# Editing a nanobody against a C2 domain-containing protein

The target is a C2 domain-containing protein from Diversisporales.

Target sequence: MTRGILSVHVVEGKNLRDLDDVGQGDPYCEVWIDSPKHKSHTDARNGTTTPVWDKMFHYNVNGQPELHIRIMDDDVFTDEVVGCATIPLDYVYKHNYKDFWVDLPDHRGRNNGKIHLVLEFNPKH

Starting nanobody, numbered sequentially along the chain: QVQLQESGGGLVQPGGSLRLSCAASGSISRFAFMGWYRQPPGKQREWVATIYDDGTTDYADSVKGRFAISRDNAKNTVYLQMNDLKPEDTAVYYCNALWGSEFSWGQGTQVTVSS

Structure prediction before any mutation:
């Protein structure tokens, strides 16, 4: 069993899809491992397709198979999903570290940019 | 790549109901989303419904209030409950899923709504 602390650094986004014809959205990230009822989230970044969130989250893990990521556009009326991904954790459990960009397709297969994640696994004992 | 297999299509009268199933070869809890598309005769494939990994759903305007998407993670299956069916709902219905950054598609199941 892989038991320890998973650190998730949500660094930045790049070329995030603008959901309006003109202007830029207010993107934020949602992150969770066990249950979508206990999502972590970044602050929104106003009016940009290249946000820098620079936010760190820590999770107690015991072999959970994946990390869930969703990028939302913070809107006055209704927040919209920009894109989402699931990240298998088997690599970071084995290698303790992963620094990578994640593509973010939406449900319609549209180009939605990518986000920069840094994962670190610190095994217990 | 995950494999998807649709079932539950058939011939139904207007106003009737059908439930489509999409069985996955792997755990659907790992998908970012799963969904349904349809291709009416002589037309392009169009989006119908999506269920995300947090259980939230979204629907095309033409099916809101009549169709419901759901999932059963224990059975690795996504469902599309179709009620109050109309002749314009006649199509081949396709399931899809996003695993990591990779789309997978099923082979399709025919739904025909005719008196």
């Amino acid at each position: 069993m892989t038991r320890g602390i998973l650190s998730v650094h949500v660094v930045e986004g790049k070329n995030l899809r603008d959901l309006d014809d003109v202007g830029q959205g207010d993107p934020y990230c949602e992150v969770w491992i066990d249950s979508p009822k206990h999502k972590s989230h970044t602050d929104a970044r106003n009016g940009t397709t290249t946000p820098v969130w620079d936010k760190m989250f820590h999770y107690n893990v015991n072999g959970q198979p994946e990390l869930h990521i969703r990028i939302m556009d913070d809107d006055v009326f209704t927040d919209e999903v920009v894109g989402c991904a699931t990240i298998p954790l088997d690599y970071v459990y084995k290698h303790n570290y992963k620094d990578f960009w994640v593509d973010l397709p939406d449900h319609r297969g549209r180009n939605n940019g990518k986000i920069h994640l840094v994962l670190e696994f610190n095994p217990k004992h | 790549q995950v494999q998807l297999q649709e079932s539950g299509g058939g011939l139904v009268q207007p106003g009737g109901s059908l439930r489509l199933s999409c069985a996955a070869s792997g755990s659907i809890s790992r998908f970012a989303f799963m969904g349904w598309y349809r291709q009416p005769p002589g037309k392009q494939r169009e989006w119908v419904a999506t269920i995300y990994d947090d259980g939230t759903t979204d629907y095309a305007d033409s099916v809101k209030g009549r169709f419901a998407i759901s999932r059963d993670n224990a059975k690795n299956t996504v469902y599309l409950q179709m009620n109050d069916l109309k002749p314009e709902d006649t199509a081949v219905y396709y399931c899809n899923a996003l695993w990591g950054s990779e789309f997978s598609w099923g082979q399709g199941t025919q739904v025909t709504v005719s008196s």

Every structure and outcome here comes from computation, with nothing measured in a lab.

## Step 1: A32→M

Problem: How does binding shift, if at all, with A32→M in the binder's CDR1?

Solution: Predicted binding shifts downward, so the starting design remains the parent. Alanine rests against the target's strand residues C84 and A85, whereas the methionine variant cannot be placed reliably. The longer side chain probably lacks room.

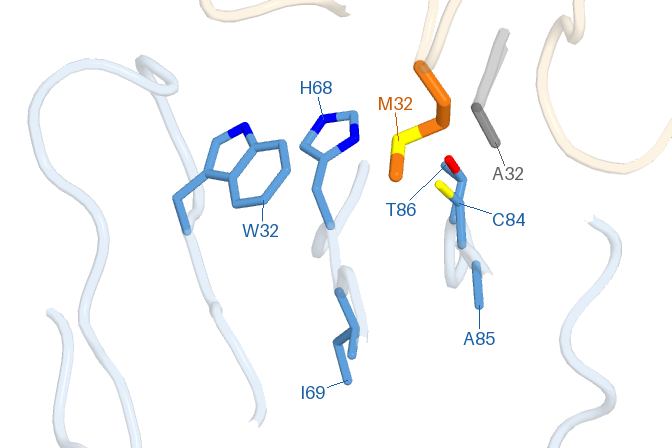
A32→M near target C84 and A85, with the old side chain gray, the new one orange and target residues blue. In every panel, a dashed line is a polar contact in that particular model; the description keeps to bonds found in a majority of the models.

## Step 2: D53→G

Problem: If we swap in D53→G in CDR2, does the binder hold on differently?

Solution: Yes, it is predicted to lose hold, and D53 stays. Aspartate lies against target W32 and H68 and hydrogen-bonds to the histidine. Glycine has no side chain for either job, which may explain its uncertain placement.

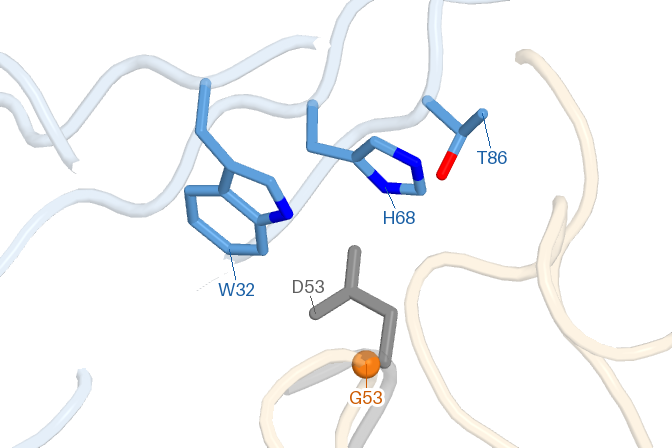
D53→G beside target W32 and H68.

## Step 3: F33→S

Problem: Is F33→S in CDR1 a favourable change for binding?

Solution: No, the prediction is unfavourable, and the edit is dropped. Phenylalanine contacts target C84, D106 and H107; with serine, no dependable binding arrangement emerges. A small polar group likely leaves this patch poorly covered.

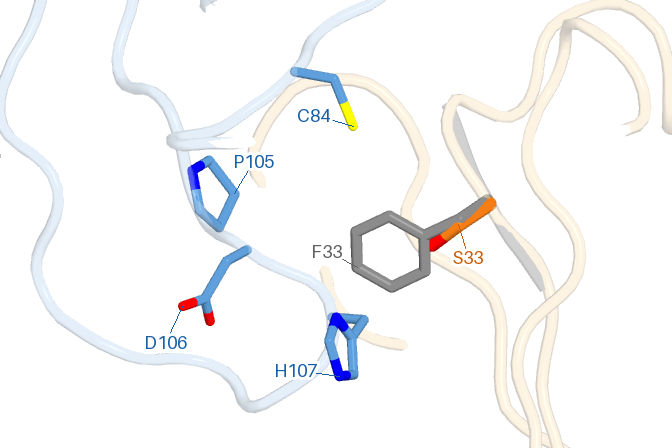
F33→S laid onto the parent's pose, near target C84, D106 and H107.

## Step 4: D53→V

Problem: Which way does binding move with D53→V?

Solution: Modelled binding moves down, leaving the parent unchanged. Valine offers branched hydrocarbon to target W32 but cannot replace aspartate's charge or its hydrogen bond to H68. How this variant sits on the target is unresolved.

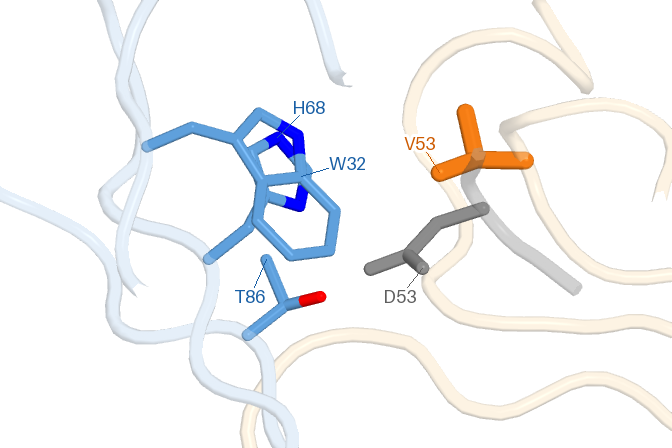
D53→V with target W32 and H68.

## Step 5: F31→Y

Problem: Does F31→Y in CDR1 alter the binder's hold?

Solution: Not really; the predicted hold is about the same, and F31 stays. Both rings only graze target T86, so the added hydroxyl apparently has little to engage.

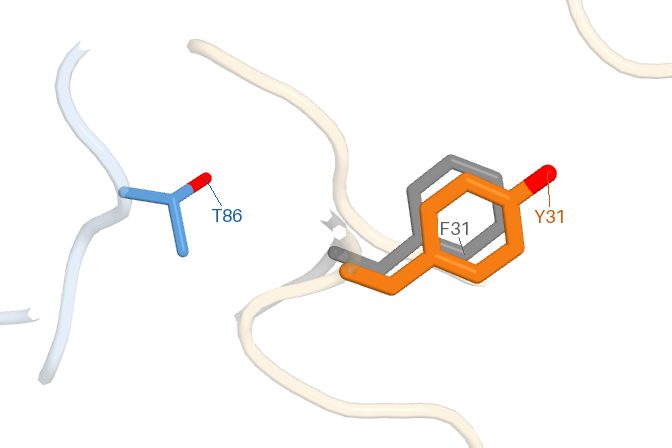
F31→Y near target T86.

## Step 6: D54→E

Problem: Could you say whether D54→E in CDR2 favours binding?

Solution: It is computed to be unfavourable and is discarded. Aspartate nestles against target W32, P36 and K39, forming salt bridges with K39 and R70. Glutamate keeps the charge yet gives no trustworthy pose, suggesting that one extra carbon misplaces the acid group.

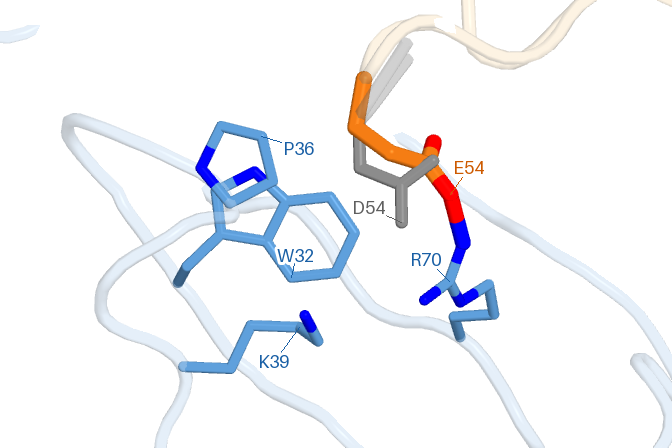
D54→E among target W32, P36, K39 and R70.

## Step 7: W99→Y

Problem: How does binding shift with W99→Y in CDR3?

Solution: Predicted binding shifts upward, and this variant becomes the parent. Tryptophan leans on target P88, while tyrosine contacts both P88 and E66. The smaller ring with its polar tip may suit this acidic neighbourhood better, even though binder R30 loses its salt bridge to E66.

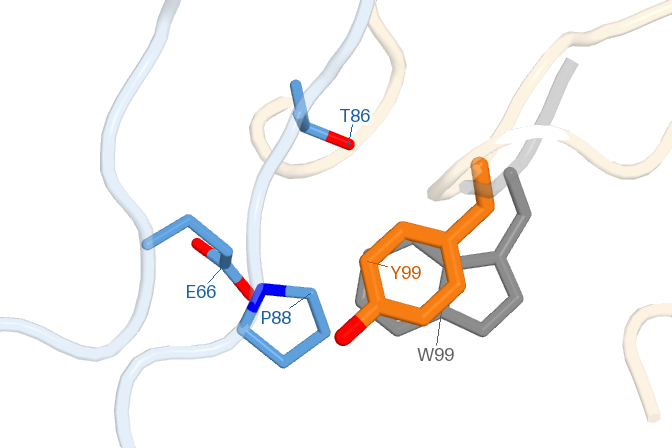
W99→Y beside target E66 and P88.

## Step 8: F33→V

Problem: With F33→V, does the binder hold on any differently?

Solution: Yes, it is expected to hold on better, and V33 joins Y99 in the parent. Valine keeps the contacts with target C84 and H107 but gives up D106, while binder L98 now reaches C84. Given serine's result, the site seems to need nonpolar surface, with a compact group letting neighbours settle closer.

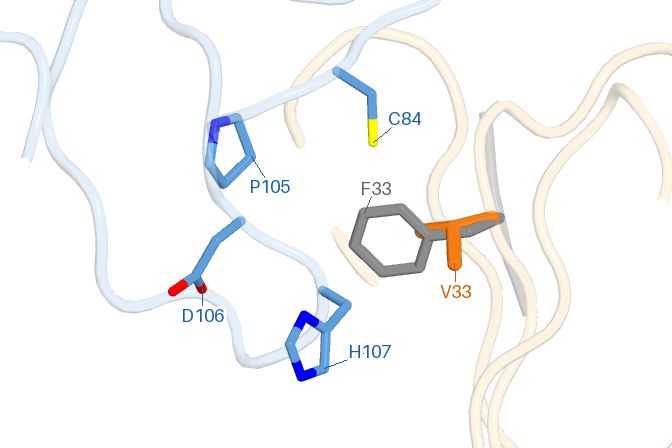
F33→V near target C84, D106 and H107.

## Step 9: D54→R

Problem: Is D54→R a favourable change?

Solution: No, it is predicted to be strongly unfavourable, so D54 stays. Arginine puts a long, positive side chain where aspartate pairs with target K39 and R70. Repulsion and crowding plausibly explain why no convincing complex emerges.

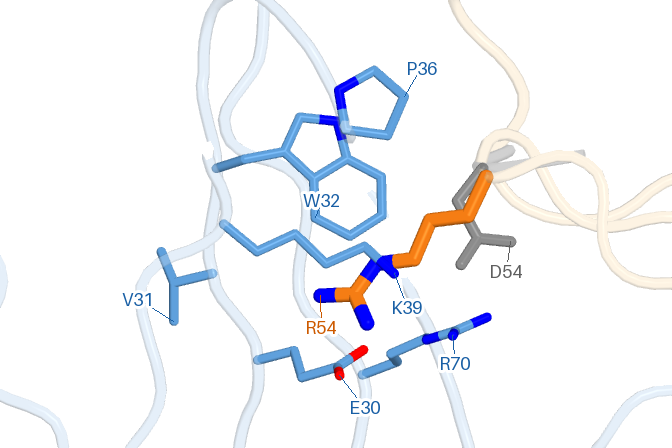
D54→R laid onto the parent's pose, near target K39 and R70.

## Step 10: S29→T

Problem: Does binding shift with S29→T in CDR1?

Solution: Predicted binding stays about level, and the parent is retained. Serine and threonine each make only glancing contact with target H68, so the extra methyl group appears to add little.

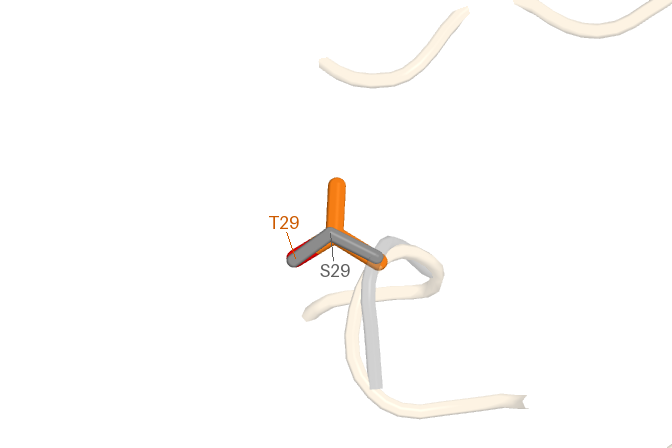
S29→T, with no target residue close enough to be drawn.

## Step 11: A32→F

Problem: If we swap in A32→F, what happens to the binder's hold?

Solution: It loses much of its predicted hold, and the edit is dropped. Alanine's methyl group fits against target C84 and A85, but the phenylalanine variant has no reliable placement. A rigid ring probably cannot fit so close to the strand.

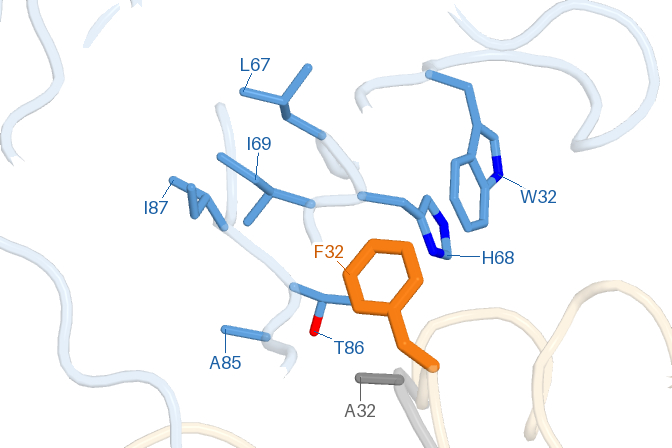
A32→F laid onto the parent's pose, near target H68, A85 and T86.

## Step 12: A32→M

Problem: Is A32→M favourable now that the parent carries V33 and Y99?

Solution: No, the prediction is strongly unfavourable, and A32 remains. Alanine's fit against target C84 and A85 again gives way to an uncertain pose. Shrinking the neighbouring binder residue does not seem to make room for methionine.

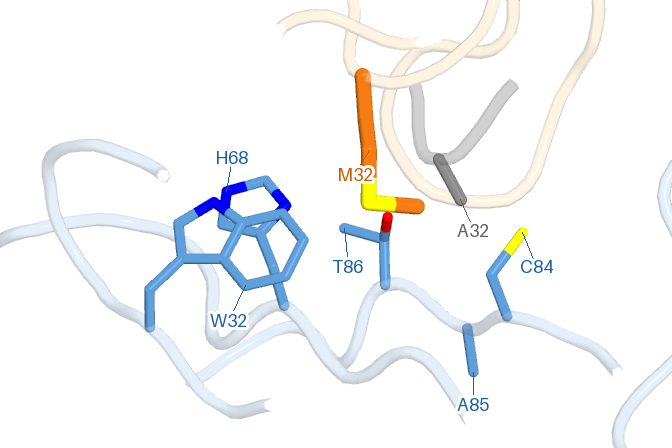
A32→M beside target C84, A85 and T86.

## Step 13: D53→N

Problem: How does binding respond to D53→N?

Solution: Computed binding shifts downward, so the parent stands. Asparagine keeps the contact with target W32 and the hydrogen bond to H68, but no longer packs against that histidine. Around target T86, binder G100 loses a backbone hydrogen bond, A32 gains one, and Y99 makes contact. Since the two side chains are similar in size, aspartate's charge may matter.

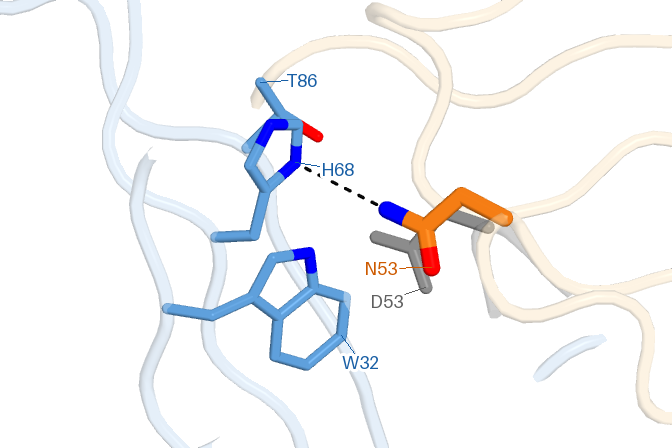
D53→N with target W32, H68 and T86.

## Step 14: Y52→F

Problem: Does Y52→F in CDR2 change how the binder holds on?

Solution: Yes, the modelled hold improves, and F52 is carried forward. Tyrosine contacts target V81, C84 and H107 and hydrogen-bonds to H107. Phenylalanine retains the V81 and H107 packing, though both it and binder V33 lose touch with C84. Binder D58 gains a hydrogen bond to H107, so removing the hydroxyl may free the histidine for a better partner.

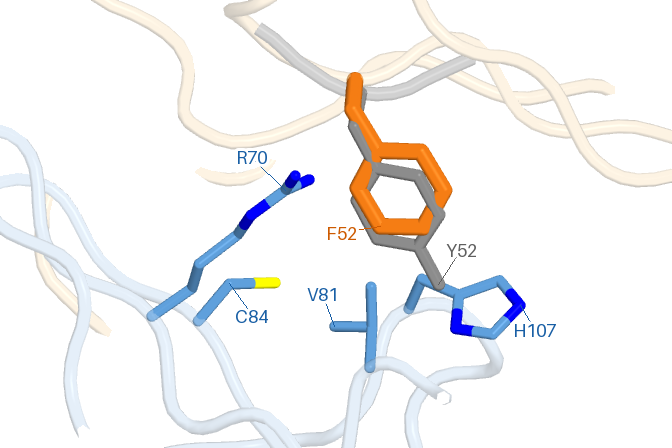
Y52→F among target V81, C84 and H107.

## Step 15: T50→S

Problem: Would T50→S in CDR2 be a favourable change?

Solution: Yes, it is predicted to be favourable and enters the parent. Serine touches target H107 just as threonine does. Nearby, binder V33 picks up contacts with C84 and H107, and F52 regains C84. Removing a methyl group probably lets this cluster close more snugly.

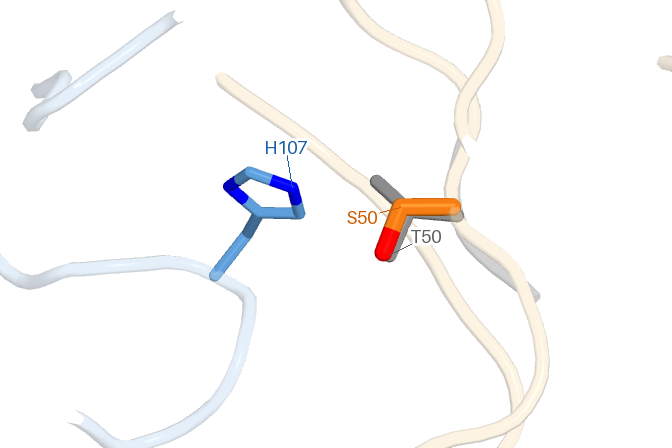
T50→S beside target H107.

## Step 16: D53→L

Problem: Which way does binding shift with D53→L?

Solution: It shifts downward in the prediction, and D53 stays. Leucine still lies against target W32 and H68 but cannot hydrogen-bond to H68, and binder G100 loses a backbone hydrogen bond to T86. Binder R30 regains its salt bridge to E66, while Y99 hydrogen-bonds to E66 and touches T86. These gains apparently cannot compensate for losing aspartate.

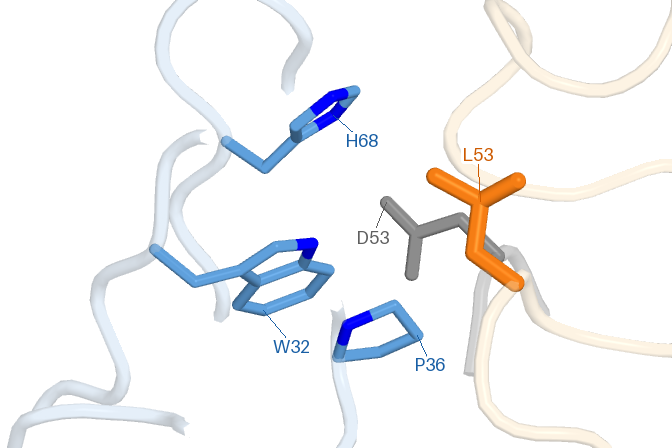
D53→L near target W32, P36 and H68.

## The resulting design

The best design combines F33→V, T50→S, Y52→F and W99→Y. It is predicted to bind far better than the start, with a confidently modelled interface.

Final sequence: QVQLQESGGGLVQPGGSLRLSCAASGSISRFAVMGWYRQPPGKQREWVASIFDDGTTDYADSVKGRFAISRDNAKNTVYLQMNDLKPEDTAVYYCNALYGSEFSWGQGTQVTVSS

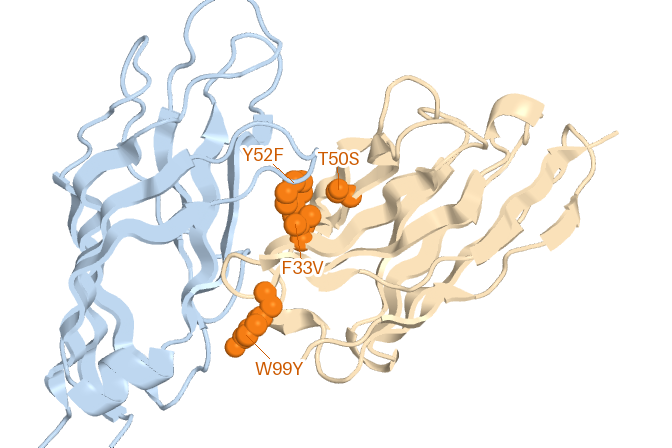
The final complex, with the target pale blue, the binder pale orange and the changed side chains as orange spheres.

## What this target wants from a binder

The predictions favour a short acid at binder positions 53 and 54. D53 meets target W32 and H68, while D54 pairs with K39 and R70. Avoid neutral replacements at 53, and extra length or positive charge at 54.

Around target V81, C84, A85 and H107, the predictions favour close packing without excess bulk: alanine at 32, valine at 33, serine at 50 and phenylalanine at 52. Large side chains at 32 and serine at 33 are disfavoured. Binder Y37, W47 and D58 also engage the target's H107 loop, although no edit tests them.

In CDR3, tyrosine is favoured over tryptophan at 99, beside target E66. Binder L98, S101 and F103 contact target P105, and the backbones of R30 and G100 hydrogen-bond to T86. Conservative edits at the peripheral positions 29 and 31 make little predicted difference.